What a Minibinder Needs to Hold a Bacterial Transcriptional Regulator

The target is a bacterial DNA-binding transcriptional regulator, and the binder is a 78-residue minibinder. The site poses a mixed chemical problem. The target offers a greasy patch (M13, V21, A25, L26, A29, F30), with basic K5 and R9 on one side and acidic E17, E18 and E19 on another. A binder has to fill the patch while placing the right charge against each flank. No experiment stands behind what follows: structures and effects on binding alike are computed, the latter from a score of the modelled interface.

Target sequence: MLSEKRRQRILEMLKMEEEAVTGGALAKAFDVSRQVIVQDIAVLRAQGYDILATANGYMLPKPQPSDRYLKAIACRHMGYEEMEEELTIMVDMGAKILDVVVDHPVYGKISRNLMICSRMDVQDFMHKVKTQRAEPLSSLTGGEHIHHLELPSERAYKRMMETLVEKGFFLREVTAT
Starting binder sequence: SMSYAELRREFRRVAKEARFLILKYDNKGKISEETYKRLMQAVGDFKYEFNNTESKREKARIIQKLKKFKEEVKRKYG

The predicted pose of the binder on its target:
């Protein structure tokens, strides 16, 4: 072998992995020096593959949200208008609203997947809720609920939080353990 | 309970370990090209299932299945 086969395997690994792969891990797996891996990456780059060299190793750019900032927060809203406003603030900062959770005093935790990530999604959700004349889950707890969120960055999270605090929707951060 | 981020991180860790184990056995000539492709496809199938399951409990079960798969690969080809 077959340096070309090794390079094909390296490329396959970089395509499959969501995080950077260290040169040390590759060198160990192929039983070669780190310098051989450095040369292999150089050959692959010369062939047109957009391999990034980072502090954490080698990676290919991917259009996946695998590096998004994850948070859980407790909020309070009352009625449809405040619910729509809260959700709109979140999506305007690039948040994906994964779910809603309420901690019912009798029934325990009740959760529902939302997957709301745009104003269009908010409008569709609000239309469904209003058309069905459904009470929000938060009505069971006096308006208090938890959202698990994906955000594009900590900066986006902080800006979202500033607005939620200003509008009186924010209660507390929830530990994501 | 584990957060979604913690579950995703654990899945990636175990998937990475499985892929590098398969790669090691491929480099040592312990598995055929057909076996290499089949084992890597199986890890890909776990990833597809994990990404398309929203329940935290179900995600945790997928991680445990992947851990068992990794140990079976190690037992059979190590």
């Amino acid at each position: 072998m077959l340096s070309e086969k090794r390079r094909q395997r390296i490329l396959e690994m970089l395509k499959m992995e969501e995080e950077a792969v260290t040169g040390g891990a590759l060198a160990k797996a192929f039983d070669v020096s780190r310098q051989v891996i450095v040369q292999d990456i150089a050959v692959l780059r010369a062939q047109g593959y957009d391999i990034l060299a980072t502090a954490n190793g080698y990676m290919l750019p991917k259009p996946q949200p695998s590096d998004r900032y994850l948070k859980a927060i407790a909020c309070r809203h009352m009625g449809y208008e405040e619910m729509e406003e809260e959700l709109t603030i979140m999506v305007d900062m690039g948040a994906k609203i994964l779910d809603v959770v309420v901690d019912h005093p009798v029934y325990g935790k009740i959760s529902r997947n939302l997957m709301i990530c745009s104003r269009m999604d908010v409008q569709d959700f609000m239309h469904k809720v209003k058309t069905q004349r459904a009470e929000p889950l938060s009505s069971l707890t006096g308006g208090e609920h938890i959202h698990h969120l994906e955000l594009p960055s900590e900066r986006a999270y902080k800006r979202m939080m500033e607005t939620l605090v200003e509008k009186g929707f924010f209660l507390r951060e929830v530990t994501a353990t | 309970s584990m957060s979604y981020a913690e579950l995703r991180r654990e899945f990636r860790r175990v998937a990475k370990e499985a892929r590098f184990l398969i790669l090691k056995y491929d480099n040592k000539g312990k598995i055929s090209e057909e076996t290499y492709k089949r084992l890597m496809q199986a890890v890909g199938d776990f990833k597809y299932e994990f990404n398309n399951t929203e329940s935290k409990r179900e995600k945790a079960r997928i991680i445990q299945k992947l851990k068992k798969f990794k140990e079976e690969v190690k037992r059979k080809y190590g």

In the starting model, helix 1 of the binder lies across the greasy patch and helix 2 supports it. Each trial below changes two binder residues in the best design so far.

Trial 1 pairs A5Q with F20M, both in helix 1. A5 packs on the target's L70, while F20 sits in the greasy patch against M13, V21, A25, L26 and A29. The computed interface score for A5Q with F20M is likely equal to that of the best design so far, which therefore stays as it is. Q5 has no steady contact, and M20 keeps M13, V21 and A25 but loses L26 and A29. Methionine is still nonpolar, which may be why the patch tolerates it.

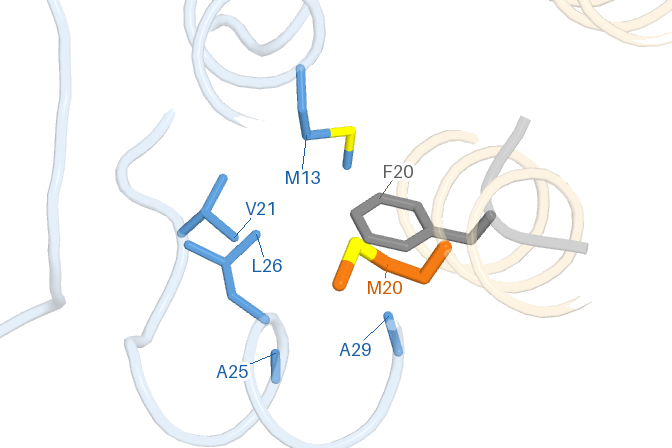
Binder mutation F20M, with the old side chain in gray, the new one in orange and target residues M13, V21, A25, L26 and A29 in blue. Throughout, dashed lines are the polar contacts of just the one model drawn; the text goes by what most predictions agree on, which may be fewer bonds.

Trial 2 combines E33L in helix 2 with E54D in a loop. E33 forms salt bridges with the target's K5 and R9, and E54 packs on N113. For this variant, predicted affinity falls far below that of the best design so far, and neither mutation is kept. L33 makes only slight contact with R9, and D54 has no steady partner. The likely reason is charge, since leucine cannot pair with two basic residues, though the model does not separate the two changes.

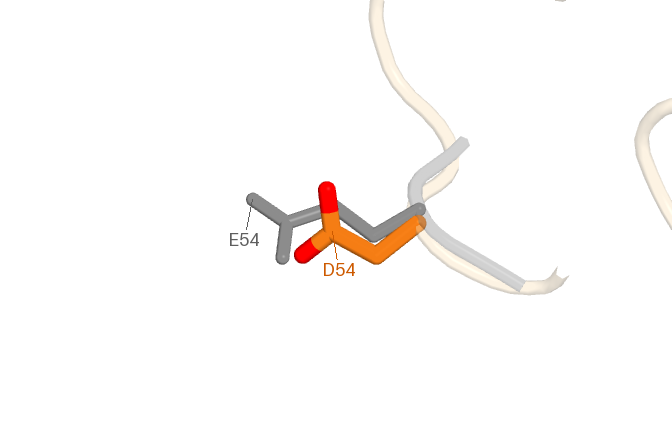
Binder mutation E54D, with the old binder laid onto the new pose and no target residue close enough to be drawn.

Trial 3 examines L23F in helix 1 and N51T in helix 2. L23 packs on the target's R9, M13, A29 and F30; N51 touches nothing steadily. Binding is predicted to be strongly diminished, so the best design so far stands. F23 keeps R9 and M13 but loses A29 and F30, and nearby R19 and F20 each lose a contact too. T51 remains without a contact. Phenylalanine's larger ring probably fits poorly where leucine sat.

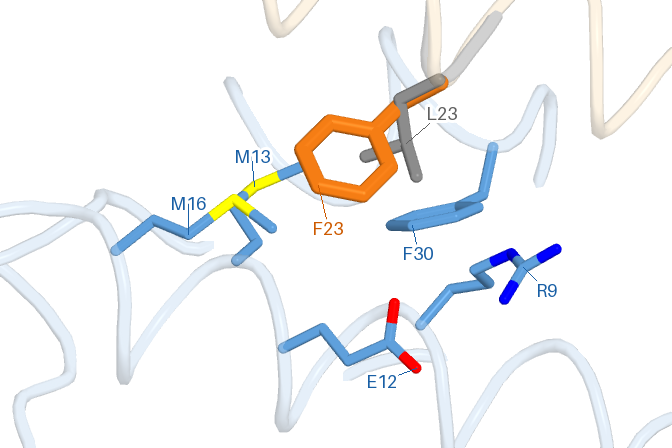
Binder mutation L23F, with the old binder laid onto the new pose and target residues R9, E12, M13, M16 and F30 drawn.

Trial 4 brings together R12A and L23V, both in helix 1. R12 forms salt bridges with the target's E18 and E19 and packs on E18 and S66; L23 has the contacts just described. Given this pair, the model would expect diminished binding, and the mutations are dropped. A12 reaches nothing steadily, and V23 keeps only M13 and F30. Both new side chains are smaller, and alanine offers nothing polar to the acidic flank, but the two effects cannot be told apart.

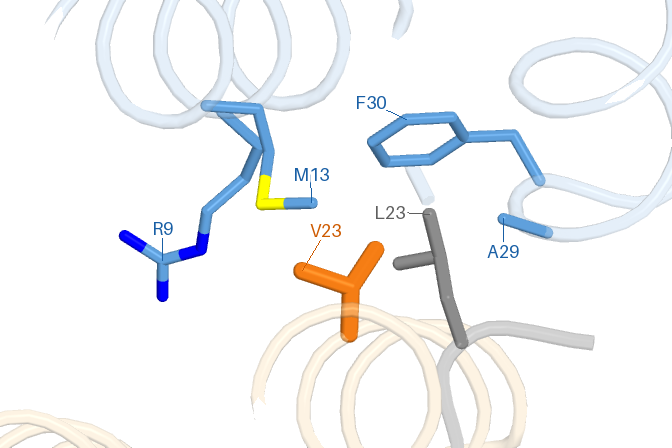
Binder mutation L23V, with target residues R9, M13, A29 and F30 drawn.

Trial 5 makes two changes near the end of helix 1, K24S and D26E. K24 lies beside the target's A29 with only slight contact, and D26 forms a salt bridge with R9. The predicted outcome, with the best design so far as the point of comparison, is a gain, so both mutations are carried forward. S24 still makes only slight contact with A29, while E26 pairs with both K5 and R9 and also packs on M1. Glutamate is longer than aspartate, which probably helps it reach the second basic residue.

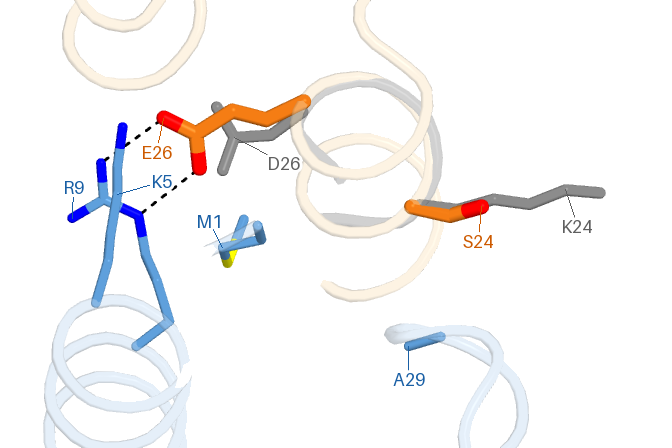
Binder mutations D26E and K24S, with the old binder laid onto the new pose and target residues M1, K5, R9 and A29 drawn.

Trial 6 tests R19L and N27S in helix 1. R19 packs on the target's M13 and M16 and forms a salt bridge with E17. N27 packs on M1 and F30 and hydrogen-bonds to the backbone of F30. In this variant, recognition of the target is predicted to be poorer, and the best design so far is unchanged. L19 keeps both methionines but loses E17. S27 keeps F30, including the hydrogen bond, but loses M1. Elsewhere, K47 gives up its salt bridge with E18 for a hydrogen bond to the backbone of M16. Lost charge pairing is a plausible cause, though N27S may contribute.

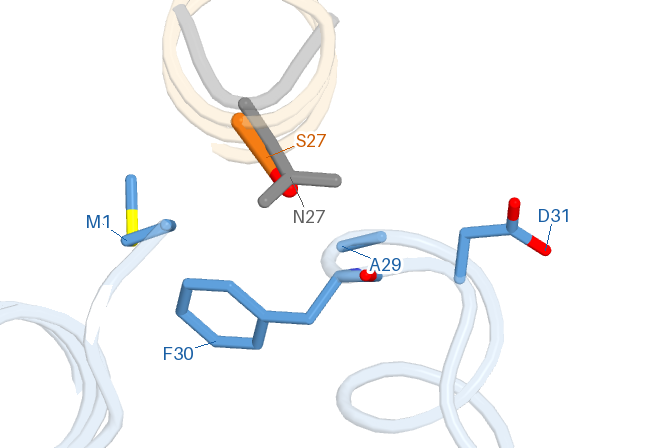
Binder mutation N27S, with target residues M1, A29, F30 and D31 drawn.

Trial 7 returns to the greasy patch with F20L and L23I. F20 still packs on the target's M13, V21, A25, L26 and A29, and L23 on R9, M13, A29 and F30. The computed interface score for this pair is likely better than that of the best design so far, and both mutations are carried forward. Yet L20 keeps only M13 and A25, and I23 only M13 and F30. Around them, R12 packs on E19, K16 hydrogen-bonds to the backbone of A20, and S24 packs on A29. The direct contacts do not explain the gain; perhaps these compact, nonpolar side chains let their neighbors settle better.

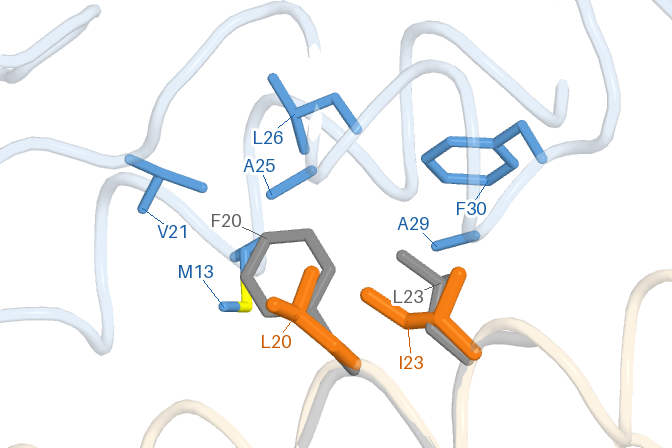
Binder mutations F20L and L23I, with the old binder laid onto the new pose and target residues M13, V21, A25, L26, A29 and F30 drawn.

Trial 8 joins E26S with E54K. E26 pairs with the target's K5 and R9 and packs on M1, while E54 now sits near D99, a residue of like charge. For this variant, predicted affinity falls relative to the best design so far, which is retained. S26 keeps only a hydrogen bond to R9, and K54 finds no steady contact. The loss of a negative charge facing two basic residues is the likelier cause, but the trial does not isolate it.

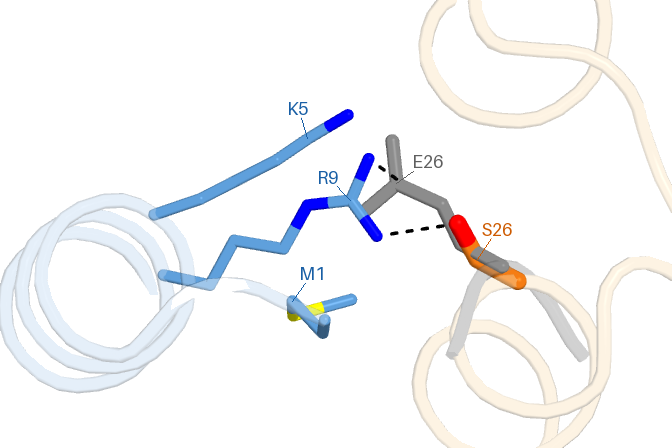
Binder mutation E26S, with target residues M1, K5 and R9 drawn.

Trial 9 examines S24N and E54S. S24 packs on the target's A29, and E54 is again the acidic residue near D99. Binding is predicted to be essentially unaffected, so the best design so far remains in place. N24 still packs on A29 and adds a hydrogen bond to its backbone. S54 packs on L98 and M115 and hydrogen-bonds to N113. The contacts look richer without a predicted benefit, and they do not say why.

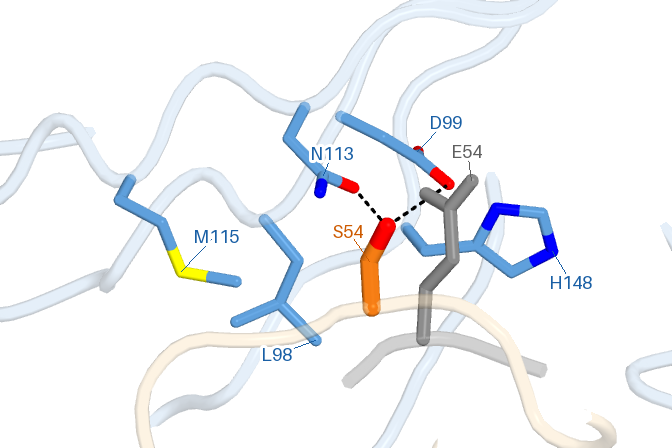
Binder mutation E54S, with target residues L98, D99, N113, M115 and H148 drawn.

Trial 10 sets S24Y alongside Y36E in helix 2. S24 packs on the target's A29; Y36 packs on R9 and hydrogen-bonds to E12. Given these mutations, the model would expect much weaker binding, and they are not kept. Y24 still packs on A29, E36 forms a salt bridge with R9, and K28 gains one with D31. In exchange, E26 loses M1 and K5, and E33 loses R9. One plausible problem is that E36 brings a negative charge toward acidic E12, but the large tyrosine at 24 may also matter.

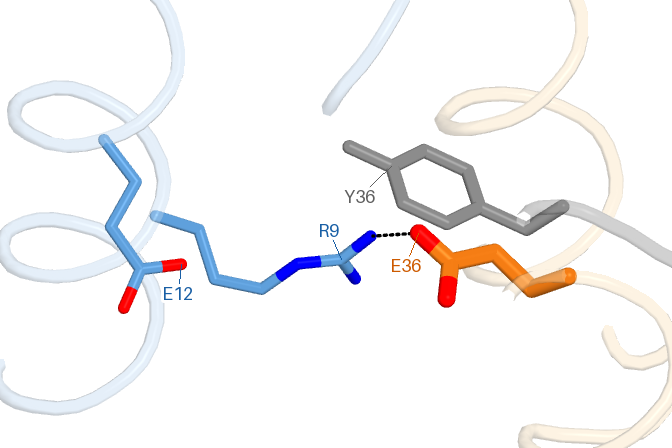
Binder mutation Y36E, with target residues R9 and E12 drawn.

Trial 11 changes two charged residues of helix 1, K16W and E26L. K16 packs on the target's E17 and hydrogen-bonds to the backbone of A20; E26 pairs with K5 and R9 and packs on M1. The predicted outcome, set against the best design so far, is a heavy loss, and the design is left as it was. The model does not settle on a trustworthy arrangement for this variant, so no new contacts can be read from it. Both mutations swap charge for a nonpolar side chain at a charged part of the site, which may be the reason.

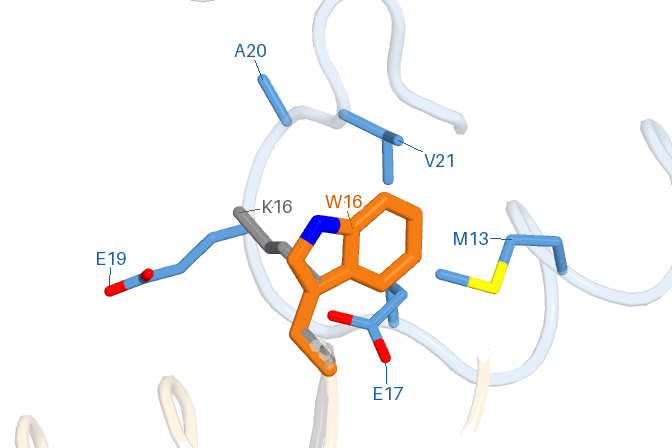
Binder mutation K16W, with the variant laid onto the earlier design's pose and target residues M13, E17, E19, A20 and V21 drawn.

Trial 12 pairs I23L with Y36F. I23 packs on the target's M13 and F30, and Y36 has its packing on R9 and its hydrogen bond to E12. In this variant, predicted recognition of the target is poorer, and the best design so far holds. L23 regains R9 beside M13 and F30, while F36 keeps R9 but loses E12. R8 and R12 pick up contacts with D67 and S66, and E26 loses K5. Phenylalanine lacks tyrosine's hydroxyl, which could account for part of the loss.

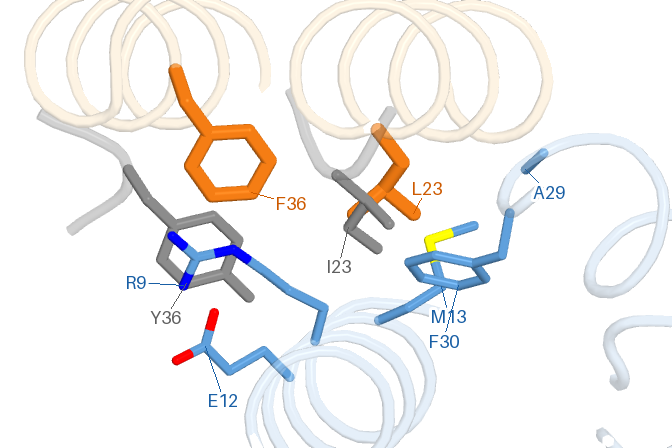
Binder mutations I23L and Y36F, with target residues R9, E12, M13, A29 and F30 drawn.

Trial 13 places aromatic side chains at two positions, R19F and Y36W. R19 packs on the target's M13 and M16 and pairs with E17; Y36 contacts R9 and E12 as before. The computed interface score is likely much worse than that of the best design so far, so neither mutation advances. F19 packs on M16 and E17 but loses M13 and the salt bridge. W36 packs on R9 and E12 without the hydrogen bond, and M40 loses M16. Bulk appears to be a poor substitute for charge and polarity here.

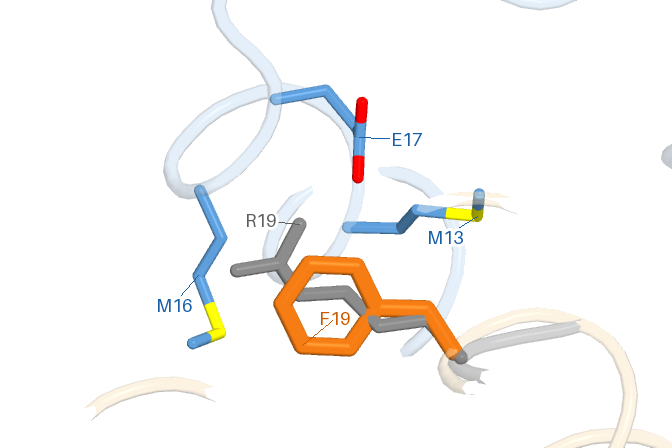
Binder mutation R19F, with the old binder laid onto the new pose and target residues M13, M16 and E17 drawn.

Trial 14 combines R12N and S24V. R12 now pairs with the target's E18, E19 and D67, packs on E18 and E19, and hydrogen-bonds to the backbone of S66; S24 packs on A29. For this variant, predicted affinity stays about level, and the best design so far is kept. N12 packs on and hydrogen-bonds to E18 alone, V24 still packs on A29, and L20 loses A25. The lost salt bridges would suggest a penalty, so the contacts do not explain the result, although asparagine does stay polar toward E18.

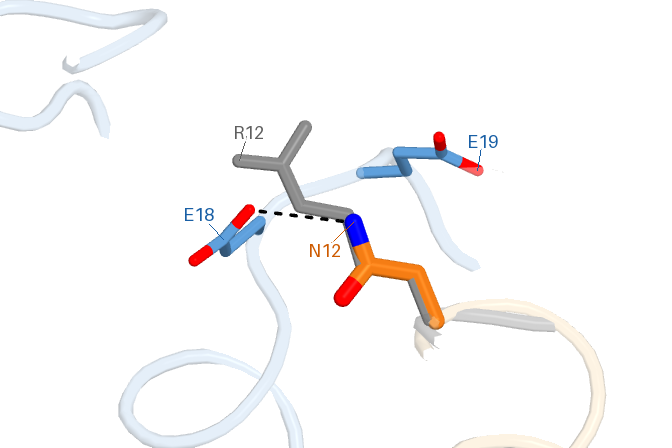
Binder mutation R12N, with the old binder laid onto the new pose and target residues E18 and E19 drawn.

Trial 15 examines E33F in helix 2 and K56E in helix 3. E33 pairs with the target's K5 and R9, and K56 packs on A176. Binding is predicted to be greatly diminished, and both mutations are set aside. F33 packs on R9 but cannot form a salt bridge, and E56 has no steady contact. E26, M40 and K47 also lose packing on M1, M16 and E18. The missing negative charge at 33 is a likely contributor, with K56E an unresolved second one.

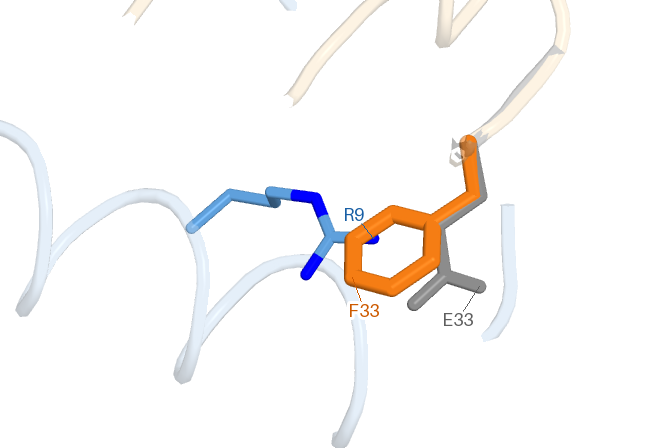
Binder mutation E33F, with the old binder laid onto the new pose and target residue R9 drawn.

Trial 16 tests N27L with K56Q. N27 packs on the target's M1 and F30 and hydrogen-bonds to the backbone of F30; K56 again packs on A176. Given this pair, the model would expect severely diminished binding, and the best design so far does not change. L27 spreads over M1, K5, R9 and F30 but loses the hydrogen bond, and Q56 touches nothing steadily. Nearby helix 1 contacts rearrange, with K16 losing its hydrogen bond to A20. Leucine's inability to hydrogen-bond through its side chain may outweigh its wider packing.

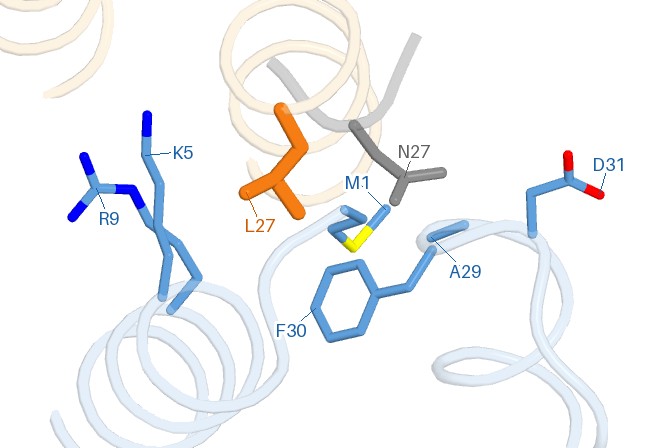
Binder mutation N27L, with target residues M1, K5, R9, A29, F30 and D31 drawn.

Trial 17 combines R8K and E26S. R8 hydrogen-bonds to the backbone of the target's R68, and E26 pairs with K5 and R9 while packing on M1. The predicted outcome, compared with the best design so far, is a large loss, and neither mutation is adopted. K8 keeps the positive charge but finds no steady contact, and S26 is again left with only a hydrogen bond to R9. Losing the charge at 26 probably hurts, but how much R8K adds is unclear.

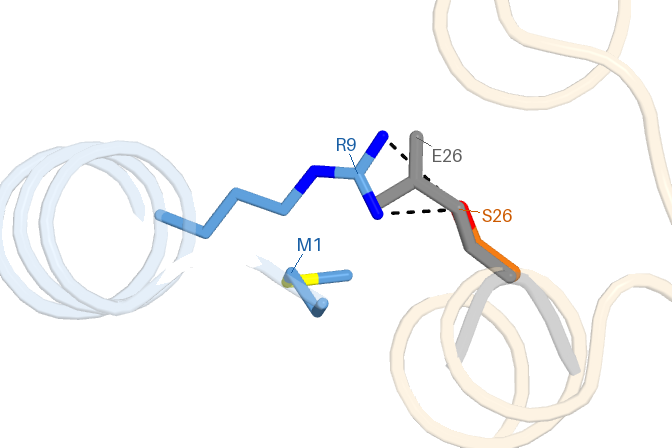
Binder mutation E26S, with the old binder laid onto the new pose and target residues M1 and R9 drawn.

The overall best design is the one that emerges from trial 7. It carries F20L, L23I, K24S and D26E, and is predicted to bind better than the starting design.

Final binder sequence: SMSYAELRREFRRVAKEARLLIISYENKGKISEETYKRLMQAVGDFKYEFNNTESKREKARIIQKLKKFKEEVKRKYG

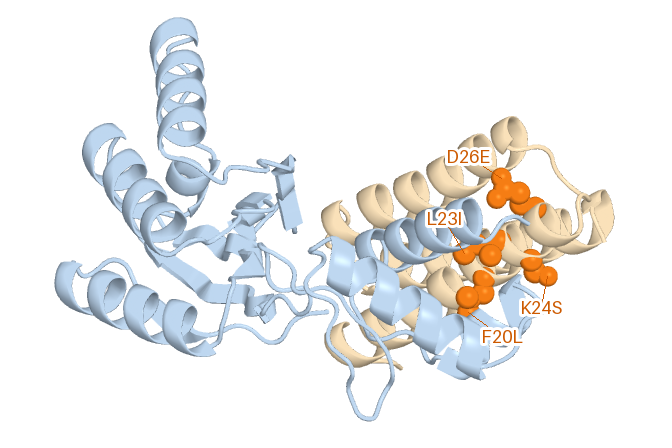
The whole final complex, with the target in pale blue, the binder in pale orange and the side chains that differ from the start as orange spheres.

What this target wants, as far as the predictions show, is a binder whose helix 1 is greasy in the middle and charged around it. Positions 20 and 23 face the patch around M13, A25 and F30, where the predictions favor compact, nonpolar side chains: the pair L20 and I23 does best, and phenylalanine at 23 appears in a strongly unfavorable pair. Facing K5 and R9, the predictions favor glutamate at both 26 and 33. Every replacement of E26 or E33 accompanies a loss, though always with a second mutation present.

Y36 is best left as tyrosine, which both packs on R9 and hydrogen-bonds to E12; glutamate, phenylalanine and tryptophan all appear in weaker variants. N27 seems to need both its polarity and its fit against F30, as neither serine nor leucine does as well in the pairs tried. Toward E17, a positive charge at 19 looks preferable to a nonpolar residue. R12 is less clear, since asparagine holds level in one pair while alanine appears in a losing one. Position 24 accepts small or modest side chains beside A29, and loop position 54 accepts serine without a predicted benefit. K16, R8 and K56 are safest unchanged, though their own effects are never isolated. The main things to avoid are nonpolar replacements at the charged positions and the assumption that more contacts mean better predicted binding.